# Designing a minibinder for an archaeal MIP18 family-like protein

How can a small helical protein cover an oily surface without stranding the polar groups around it? This site, on an archaeal MIP18 family-like domain-containing protein, mixes methionine-rich helices with loops bearing proline, phenylalanine, glutamate and asparagine. Every structure and verdict on binding here comes from prediction, and none from experiment.

Target sequence: MSLDKKDVMRVLENVYDPEYPASIVEMGMVDEDSVEVGDGEVKVQFKPTTPFCPMGGLIGVLIRYALEKALNVKAEVRVKPGTHLNEAMVNTMINDEAQYKRVLGQLSDMGMLERCVKVK

Starting binder, 66 residues: QNQQQQERERRLRRKFKRLKRILRRIYGRRFDRRLERIIFQFYLYQPEYMEEMMESIDKELKKLQQ

Modelled complex:
Amino acid sequence: MSLDKKDVMRVLENVYDPEYPASIVEMGMVDEDSVEVGDGEVKVQFKPTTPFCPMGGLIGVLIRYALEKALNVKAEVRVKPGTHLNEAMVNTMINDEAQYKRVLGQLSDMGMLERCVKVK
Amino acid sequence: QNQQQQERERRLRRKFKRLKRILRRIYGRRFDRRLERIIFQFYLYQPEYMEEMMESIDKELKKLQQ
């Protein structure tokens, strides 16, 4: 089955920022131009609301979790270049497997996955 | 043994107070006590991320000073 950008955007519409009562799509953090779909793989770039957003890594981990859970794909999620003061740190938190799993476990323990990810 | 843990927590709380002031300026009324707890819990497990974030903010503020 082939995925397209609209399938990805439907998942992202159900990912919510923990501080605002709106999806990350409604907040303008992602759009279709920020999405690439490949063979069994999805790439997403997101723009945090400010360059010093303290939850940039949390948001990136939520996006990766939502995409991999809903679409059964490998997801590469990165901060849009030049939009966060700690871009490399955030991208490592999301994409290094050991760091991703550690952060994901912490978010699960905090109830953030259920509150912020409404897929399925 | 727990002395080192308590001292680390006190230092983290002091650094977090400064972060809170900055966040209140940025987010205003949206920065409530629930959001404060979420951010503190996140950085309690990732203190080097908070330190790196604060360092980057300090550098940015210094650029704006004359």
């Amino acid at each position: 089955m082939s995925l397209d950008k609209k399938d990805v955007m439907r998942v992202l519409e159900n990912v919510y920022d923990p501080e605002y009562p709106a999806s990350i799509v409604e907040m303008g953090m992602v759009d279709e131009d920020s999405v690439e779909v490949g063979d069994g793989e999805v790439k997403v770039q997101f723009k945090p609301t400010t360059p010093f957003c303290p939850m940039g890594g949390l948001i990136g981990v939520l996006i990766r979790y939502a995409l991999e859970k809903a679409l059964n794909v490998k997801a590469e999620v990165r901060v849009k270049p030049g939009t966060h003061l700690n871009e490399a740190m955030v991208n490592t938190m999301i994409n290094d497997e050991a760091q991703y799993k550690r952060v994901l476990g912490q978010l699960s323990d905090m109830g953030m996955l259920e509150r912020c990810v409404k897929v399925k | 043994q727990n002395q080192q843990q308590q001292e680390r927590e006190r230092r983290l709380r002091r650094k977090f107070k400064r972060l809170k002031r900055i966040l209140r300026r940025i987010y205003g009324r949206r920065f409530d006590r629930r959001l404060e707890r979420i951010i503190f819990q996140f950085y309690l497990y990732q203190p080097e991320y908070m330190e790196e974030m604060m360092e980057s903010i300090d550098k940015e503020l210094k650029k704006l000073q004359q």

Each candidate is made from, and compared with, the current lead, initially the starting binder. Residues belong to the binder unless marked as the target's.

1. What do M53H and S56F do in helix 3? The candidate ranks lower and is dropped. In the current lead, Met53 rests against target Asn86, while Ser56 hydrogen-bonds to it and touches target Leu85. The candidate has no reliable placement. Phenylalanine cannot make serine's bond, but either edit could be responsible.

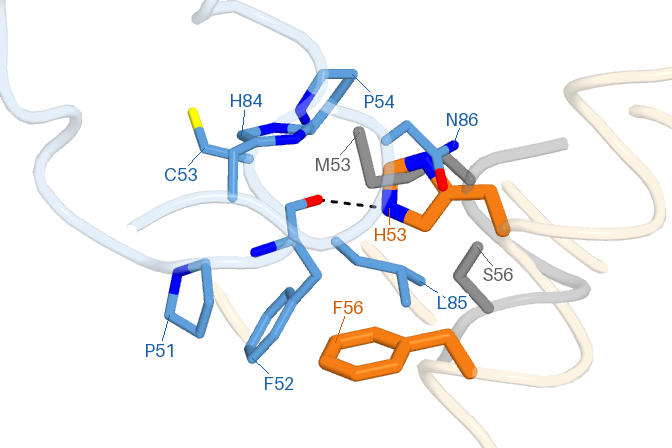
M53H and S56F near target Leu85 and Asn86, with old side chains gray, new ones orange and target residues blue. Here and below, any dashes link polar atoms that lie close in one sampled model; a bond that most other predictions lack is treated as absent in the text.

2. How do Y27R, Y43L and Q46Y fare? They rank about level and are not kept. Arg27 replaces packing on target Glu19 with a salt bridge. Leu43 gives up tyrosine's hold on target Pro54, and Tyr46 trades a hydrogen bond to target Gln106 for one to target Gln99. The binder shifts, and gains may offset losses.

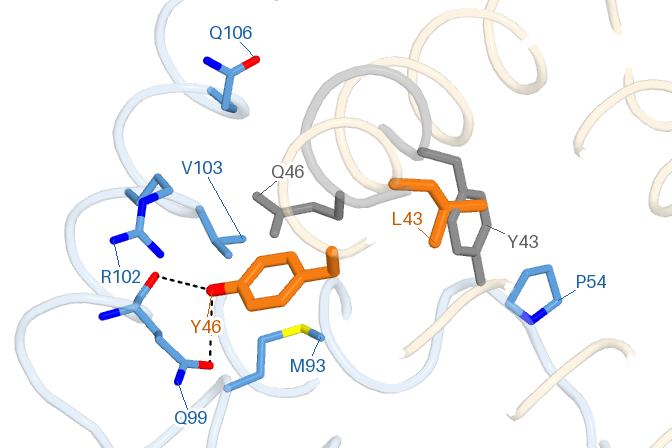
Q46Y and Y43L with target Pro54, Met93, Gln99 and Gln106.

3. What follows from E36S and F42W in helix 2? This candidate scores far above the current lead and replaces it. Trp42 keeps phenylalanine's contacts with target Leu58 and Met93, and exchanges target Leu107 for Val103 and Met110. Elsewhere, Tyr27 and Arg34 gain hydrogen bonds to target Glu19. Position 36 has no stable contact, so the larger ring plausibly helps by filling a hydrophobic pocket, though neither edit is tested alone.

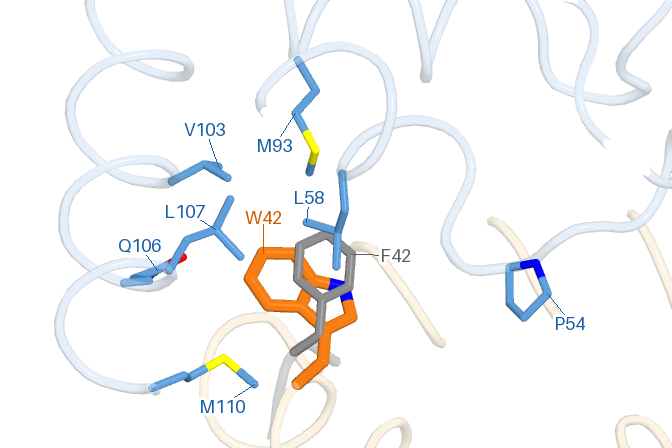
F42W among target Leu58, Met93, Val103, Leu107 and Met110.

4. What about Y45G and L61W? The pair ranks far lower and is discarded. Tyr45 lies against target Gln106, Asp109 and Met110, and Leu61 against target Phe52. Neither replacement keeps a lasting contact, and the binder shifts. Glycine removes the packing surface and may also loosen helix 2.

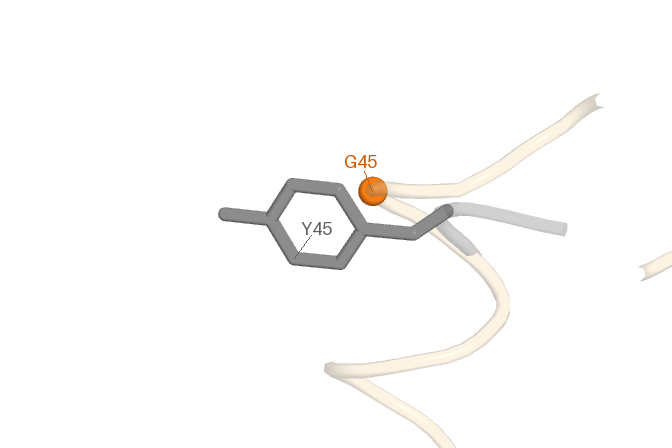
Y45G, with the old binder laid onto the new pose and no target residue near enough to draw.

5. Do N2S, Q5E and L64Q change the ranking? The candidate ranks higher and becomes the current lead. Positions 2 and 5 have no settled target contact, and Gln64 only grazes target Phe52, as leucine does. The contacts do not explain the gain.

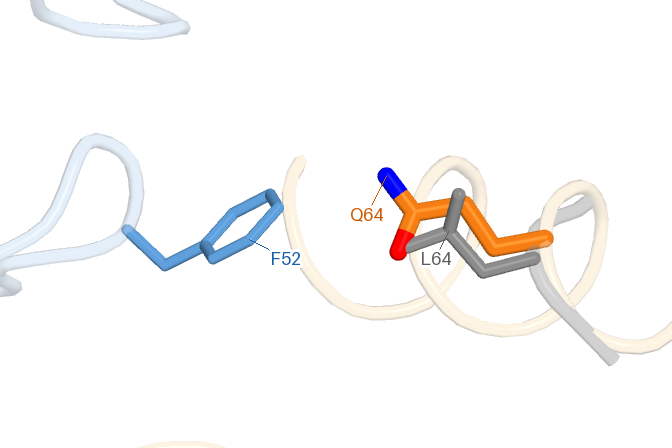
L64Q beside target Phe52.

6. Where do Q41E, E52K and Q64L leave the design? It scores far below the current lead, which stays. Glu41 gains a hydrogen bond to target Gln106, but Lys52 loses glutamate's packing on target Met89, and Tyr49 loses its bond to that residue's backbone. Leu64 makes no stable contact. The charge reversal may unsettle helix 3.

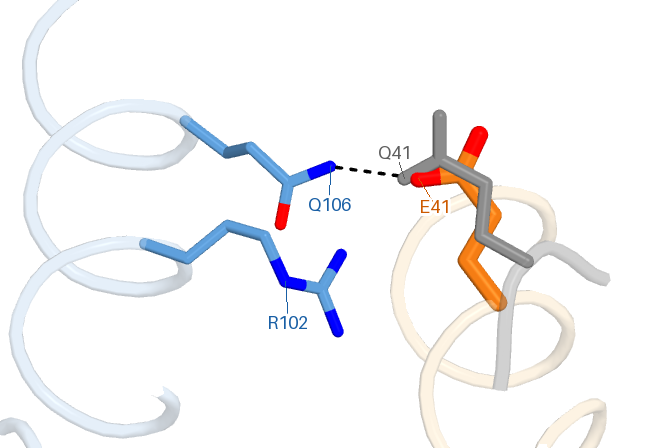
Q41E near target Arg102 and Gln106, with the old binder laid onto the new pose.

7. How do I38V, S56A and L61I compare? They rank far lower and are set aside. The binder sits differently, with position 38 moving from target Met55 to Gln106. Ala56 lacks serine's bond to target Asn86, and Ile61 loses leucine's contact with target Phe52. Even conservative edits, taken together, seem able to spoil the fit.

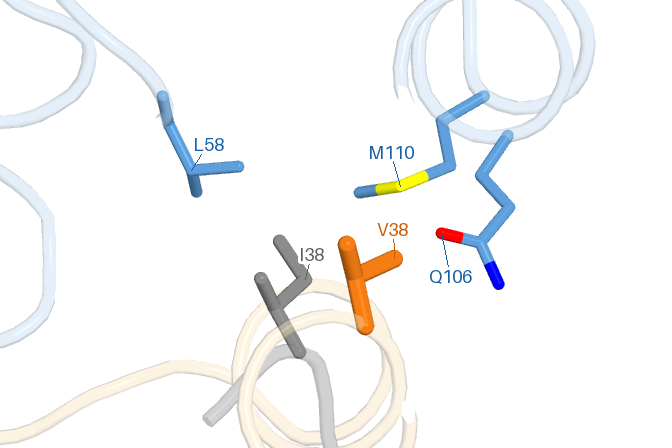
I38V near target Leu58, Gln106 and Met110, with the old binder laid onto the new pose.

8. What happens with W42Y and Y45N? The candidate scores far below the current lead and is dropped. Trp42 fills the hydrophobic pocket and Tyr45 covers its edge, both touching target Met110. With both made smaller, the prediction finds no dependable arrangement, perhaps because too little packing surface remains.

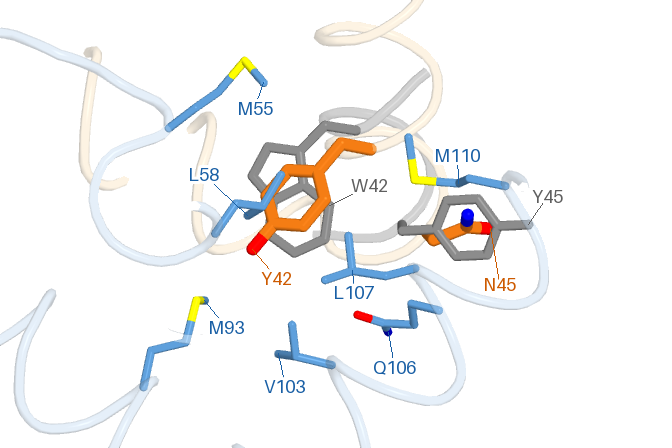
W42Y and Y45N laid onto the earlier pose, near target Leu58, Met93, Gln106 and Met110.

9. What comes of Q41R, Y49I and I57E? They rank far lower and are not kept. Gln41 only brushes target Met110, whereas Tyr49 covers target Met89 and Met93, and Ile57 meets target Phe52 and Leu85. The new placement is uncertain. Burying glutamate among nonpolar groups is one likely cost.

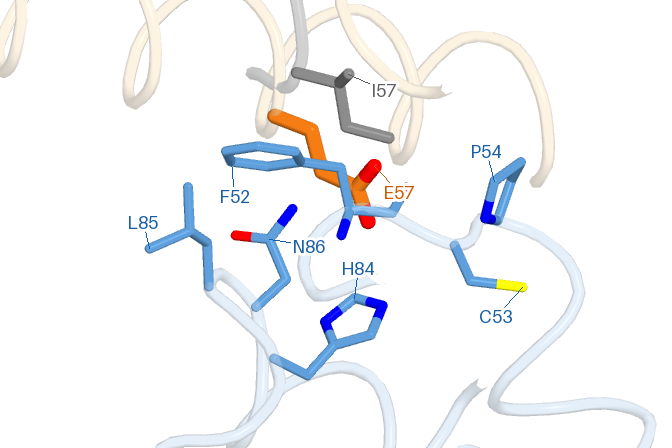
I57E near target Phe52 and Leu85.

10. How does the design respond to I26Q, Q46R and Y49W? It ranks far lower, so the current lead stands. The edits replace Ile26 against target Phe52, Gln46 bonded to target Gln106, and Tyr49 over target Met89 and Met93. Without a reliable pose, the effects of polarity, charge and bulk cannot be separated.

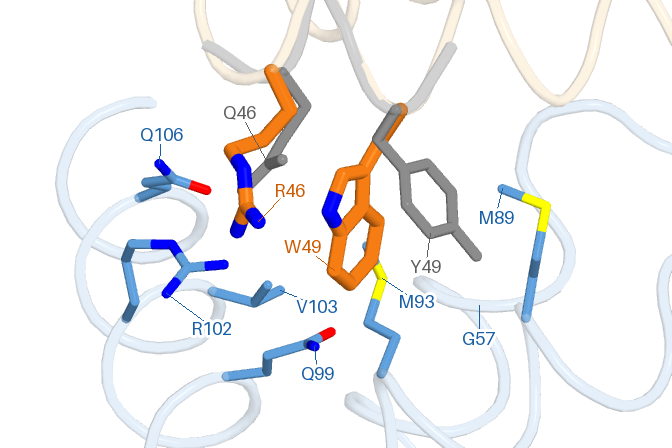
Y49W and Q46R laid onto the earlier pose, near target Met89, Met93 and Gln106.

11. What do Y45Q and E60F bring? The candidate scores far below the current lead and is discarded. In a different pose, Gln45 hydrogen-bonds to target Arg102, abandoning tyrosine's patch on target Gln106, Asp109 and Met110. Position 60 keeps target Phe52 but swaps target Leu85 for Pro51. The new bond may be a poor substitute for a broad ring.

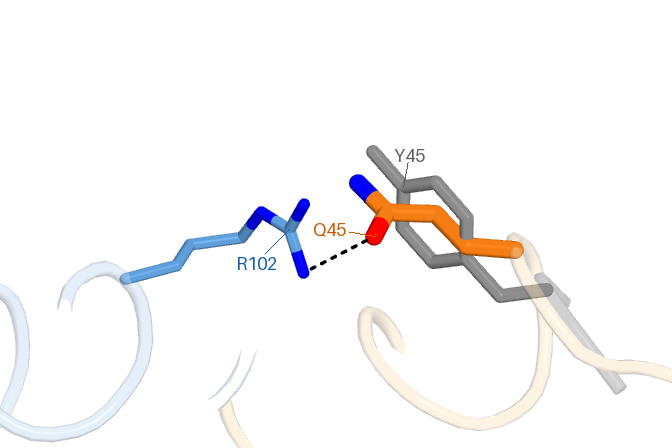
Y45Q beside target Arg102, with the old binder laid onto the new pose.

12. And W42F together with Y45Q? This pair ranks far lower and is dropped. No trustworthy pose emerges. Phenylalanine is accommodated at 42 in the starting binder, which suggests that losing Tyr45 from the pocket's edge adds to any cost of the smaller ring.

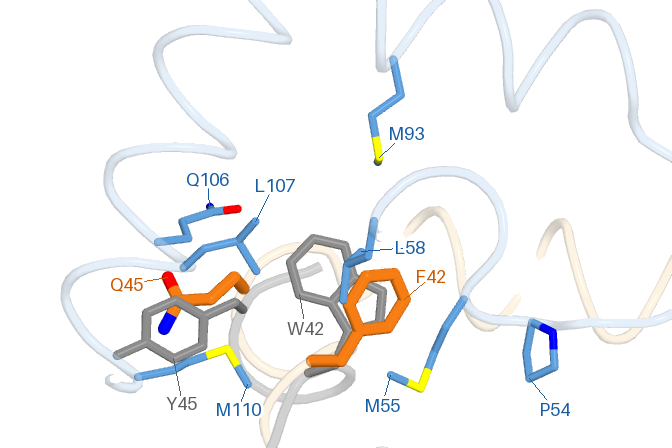
W42F and Y45Q laid onto the earlier pose, near target Leu58, Met93, Gln106 and Met110.

13. Where do Y27K and Y49D rank? Far lower, and neither is kept. The binder repositions. Lys27 merely grazes target Cys53, losing tyrosine's bond to target Glu19 and its packing on target Pro54. Asp49 keeps target Met89 and bonds through its backbone to target Asn86, but leaves target Met93. Charged groups probably cover these surfaces less well than the rings.

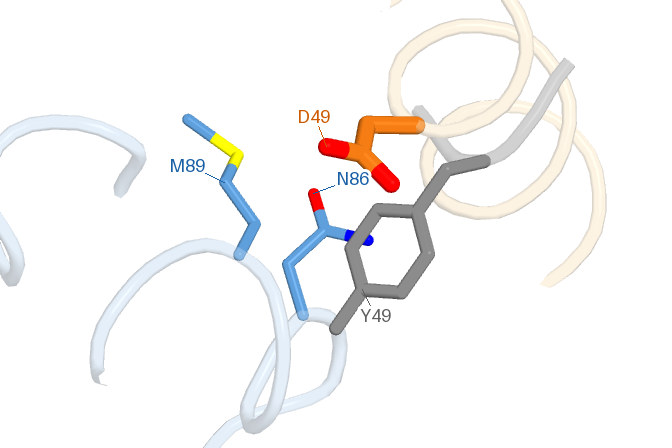
Y49D near target Asn86 and Met89, with the old binder laid onto the new pose.

14. What is the effect of L35N and W42Y? The candidate scores about even with the current lead, which stays. Asn35 rests on target Glu19 as leucine does. Tyr42 retains target Leu58 and Met110 while losing target Met93 and Val103. Tyrosine can therefore serve here, making Y45N the likelier problem in candidate 8.

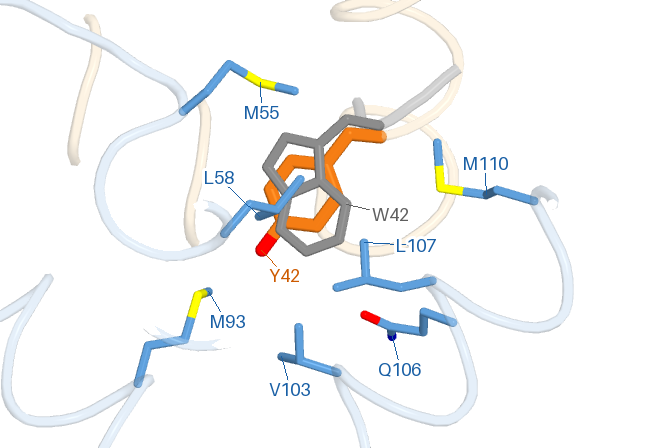
W42Y among target Leu58, Met93, Val103 and Met110.

15. How do R21P and I22V in helix 1 fare? They rank higher, giving a new current lead. Neither position holds a target contact before or after. Elsewhere, Trp42 gains target Met55 and Leu107, while Leu23 leaves target Pro54 and Tyr49 loses its bond to target Met89. Proline often bends or breaks helices and might adjust the fit indirectly, but the cause is unclear.

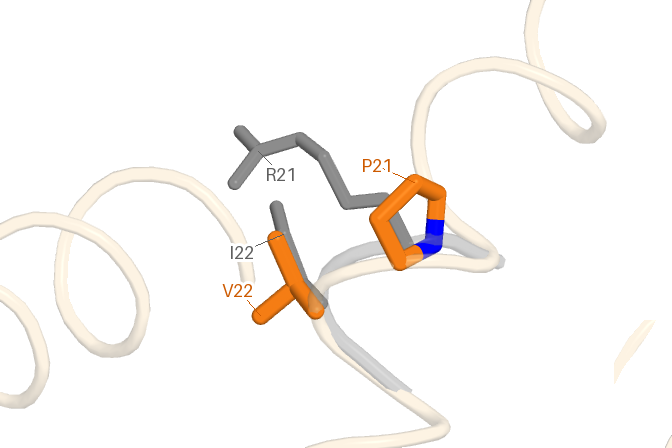
R21P and I22V, with no target residue near enough to draw.

16. What results from Q41L, Y49S and L61G? The candidate scores far below the current lead and is set aside. It cannot be placed with confidence. Gln41 has little contact to lose, but serine and glycine are probably too small to replace Tyr49 on target Met89 and Met93, and Leu61 on target Phe52.

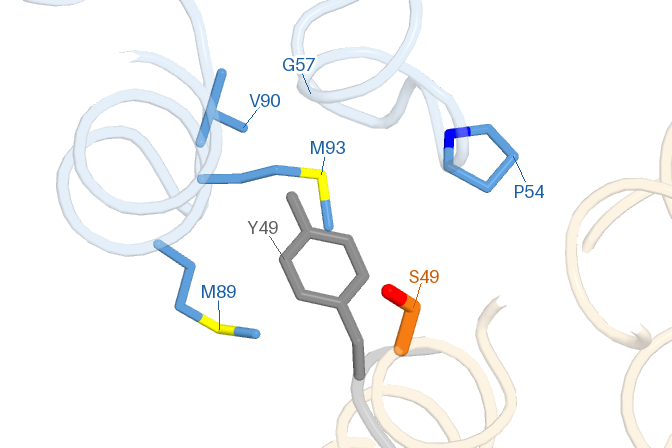
Y49S laid onto the earlier pose, near target Met89, Val90 and Met93.

17. What if Y27K is paired with Q64L? The pair ranks far lower and is dropped. The pose is unresolved. Gln64 scarcely meets target Phe52, and earlier leads carry leucine there, so suspicion falls mainly on losing Tyr27 against target Glu19 and Pro54.

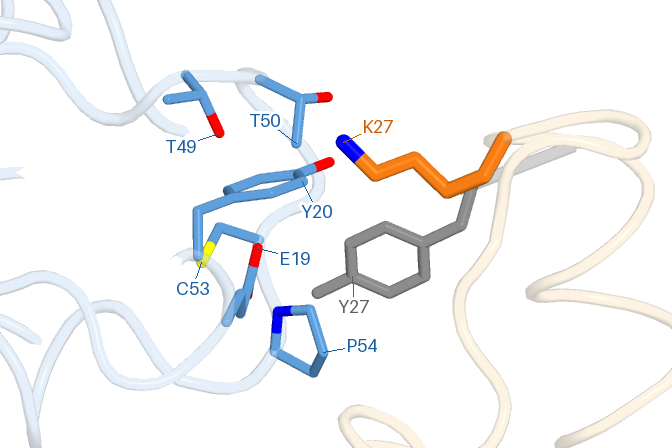
Y27K laid onto the earlier pose, near target Glu19, Cys53 and Pro54.

18. How do W42M, Y45E and Q46L score? Far below the current lead, which remains. Met42 reaches target Met112 but loses target Met55, Met93 and Val103. Glu45 loses tyrosine's contact with target Asp109, possibly through charge repulsion. Leu46 touches target Val103 but cannot make glutamine's bond to target Gln106.

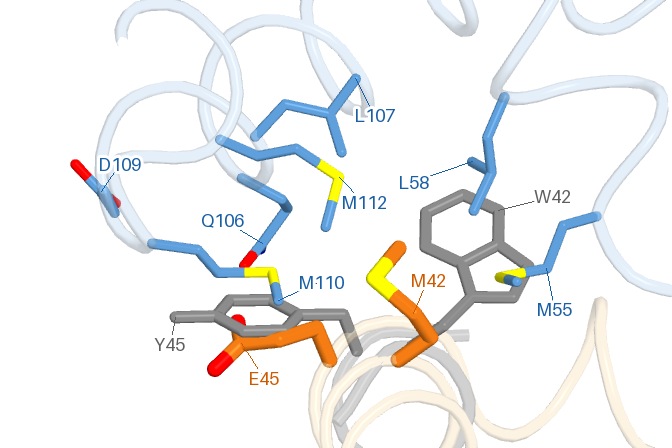
W42M and Y45E near target Leu58, Asp109, Met110 and Met112.

19. What do W42L and Q46H do? The candidate ranks far lower and is not kept. Of tryptophan's pocket contacts, Leu42 retains only target Met93. His46 also touches that methionine but lacks the bond to target Gln106. Leucine probably underfills the pocket, though the lost bond may matter too.

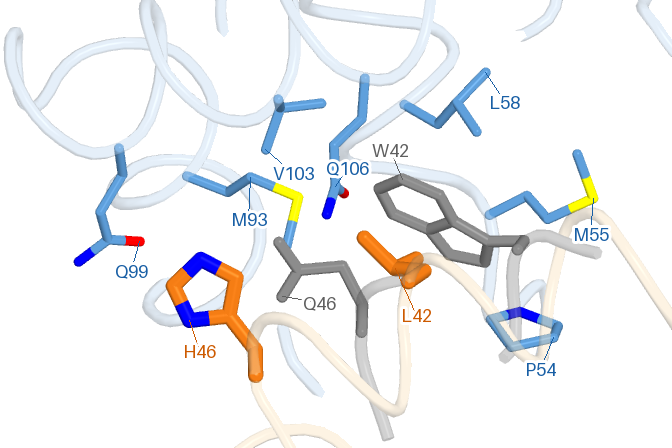
W42L and Q46H near target Leu58, Met93, Val103 and Gln106.

The best design overall is candidate 15, which carries N2S, Q5E, R21P, I22V, E36S, F42W and L64Q. It ranks far higher than the starting binder, and its interface is predicted with confidence.

Final sequence: QSQQEQERERRLRRKFKRLKPVLRRIYGRRFDRRLSRIIFQWYLYQPEYMEEMMESIDKELKKQQQ

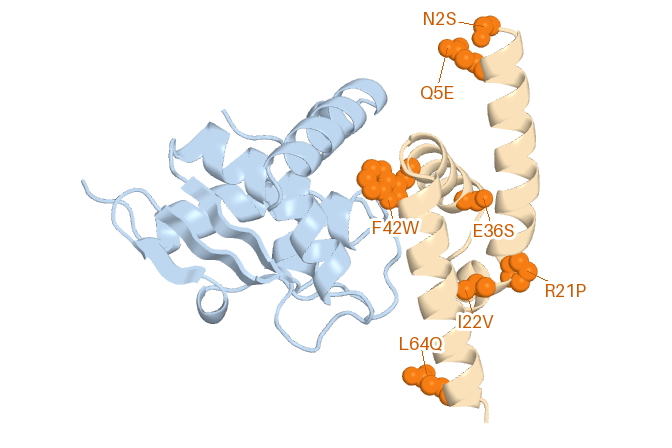
The whole final complex, with the target pale blue, the binder pale orange and side chains that differ from the start as orange spheres.

The predictions favor a large aromatic side chain at binder position 42, in the pocket lined by target Met55, Leu58, Met93, Val103, Leu107 and Met110. Tryptophan reaches most widely, although tyrosine holds level in one pairing. Around it, they favor Tyr45 across the pocket's edge, Gln46 bonded to target Gln106, and Tyr49 over target Met89 and Met93.

Along the target's loops, the favored design places Ile26, Ile57 and Leu61 around target Phe52, and Ile38 and Ile39 on target Met55. It meets the polar groups with hydrogen bonds, from Tyr27 to target Glu19 and from Ser56 to target Asn86.

The predictions argue against nonaromatic residues at 42, replacing Tyr45 or Tyr49, lysine at 27, and shrinking or charging the hydrophobic side chains around target Phe52. Every candidate combines edits, so each of these single-position preferences remains an inference.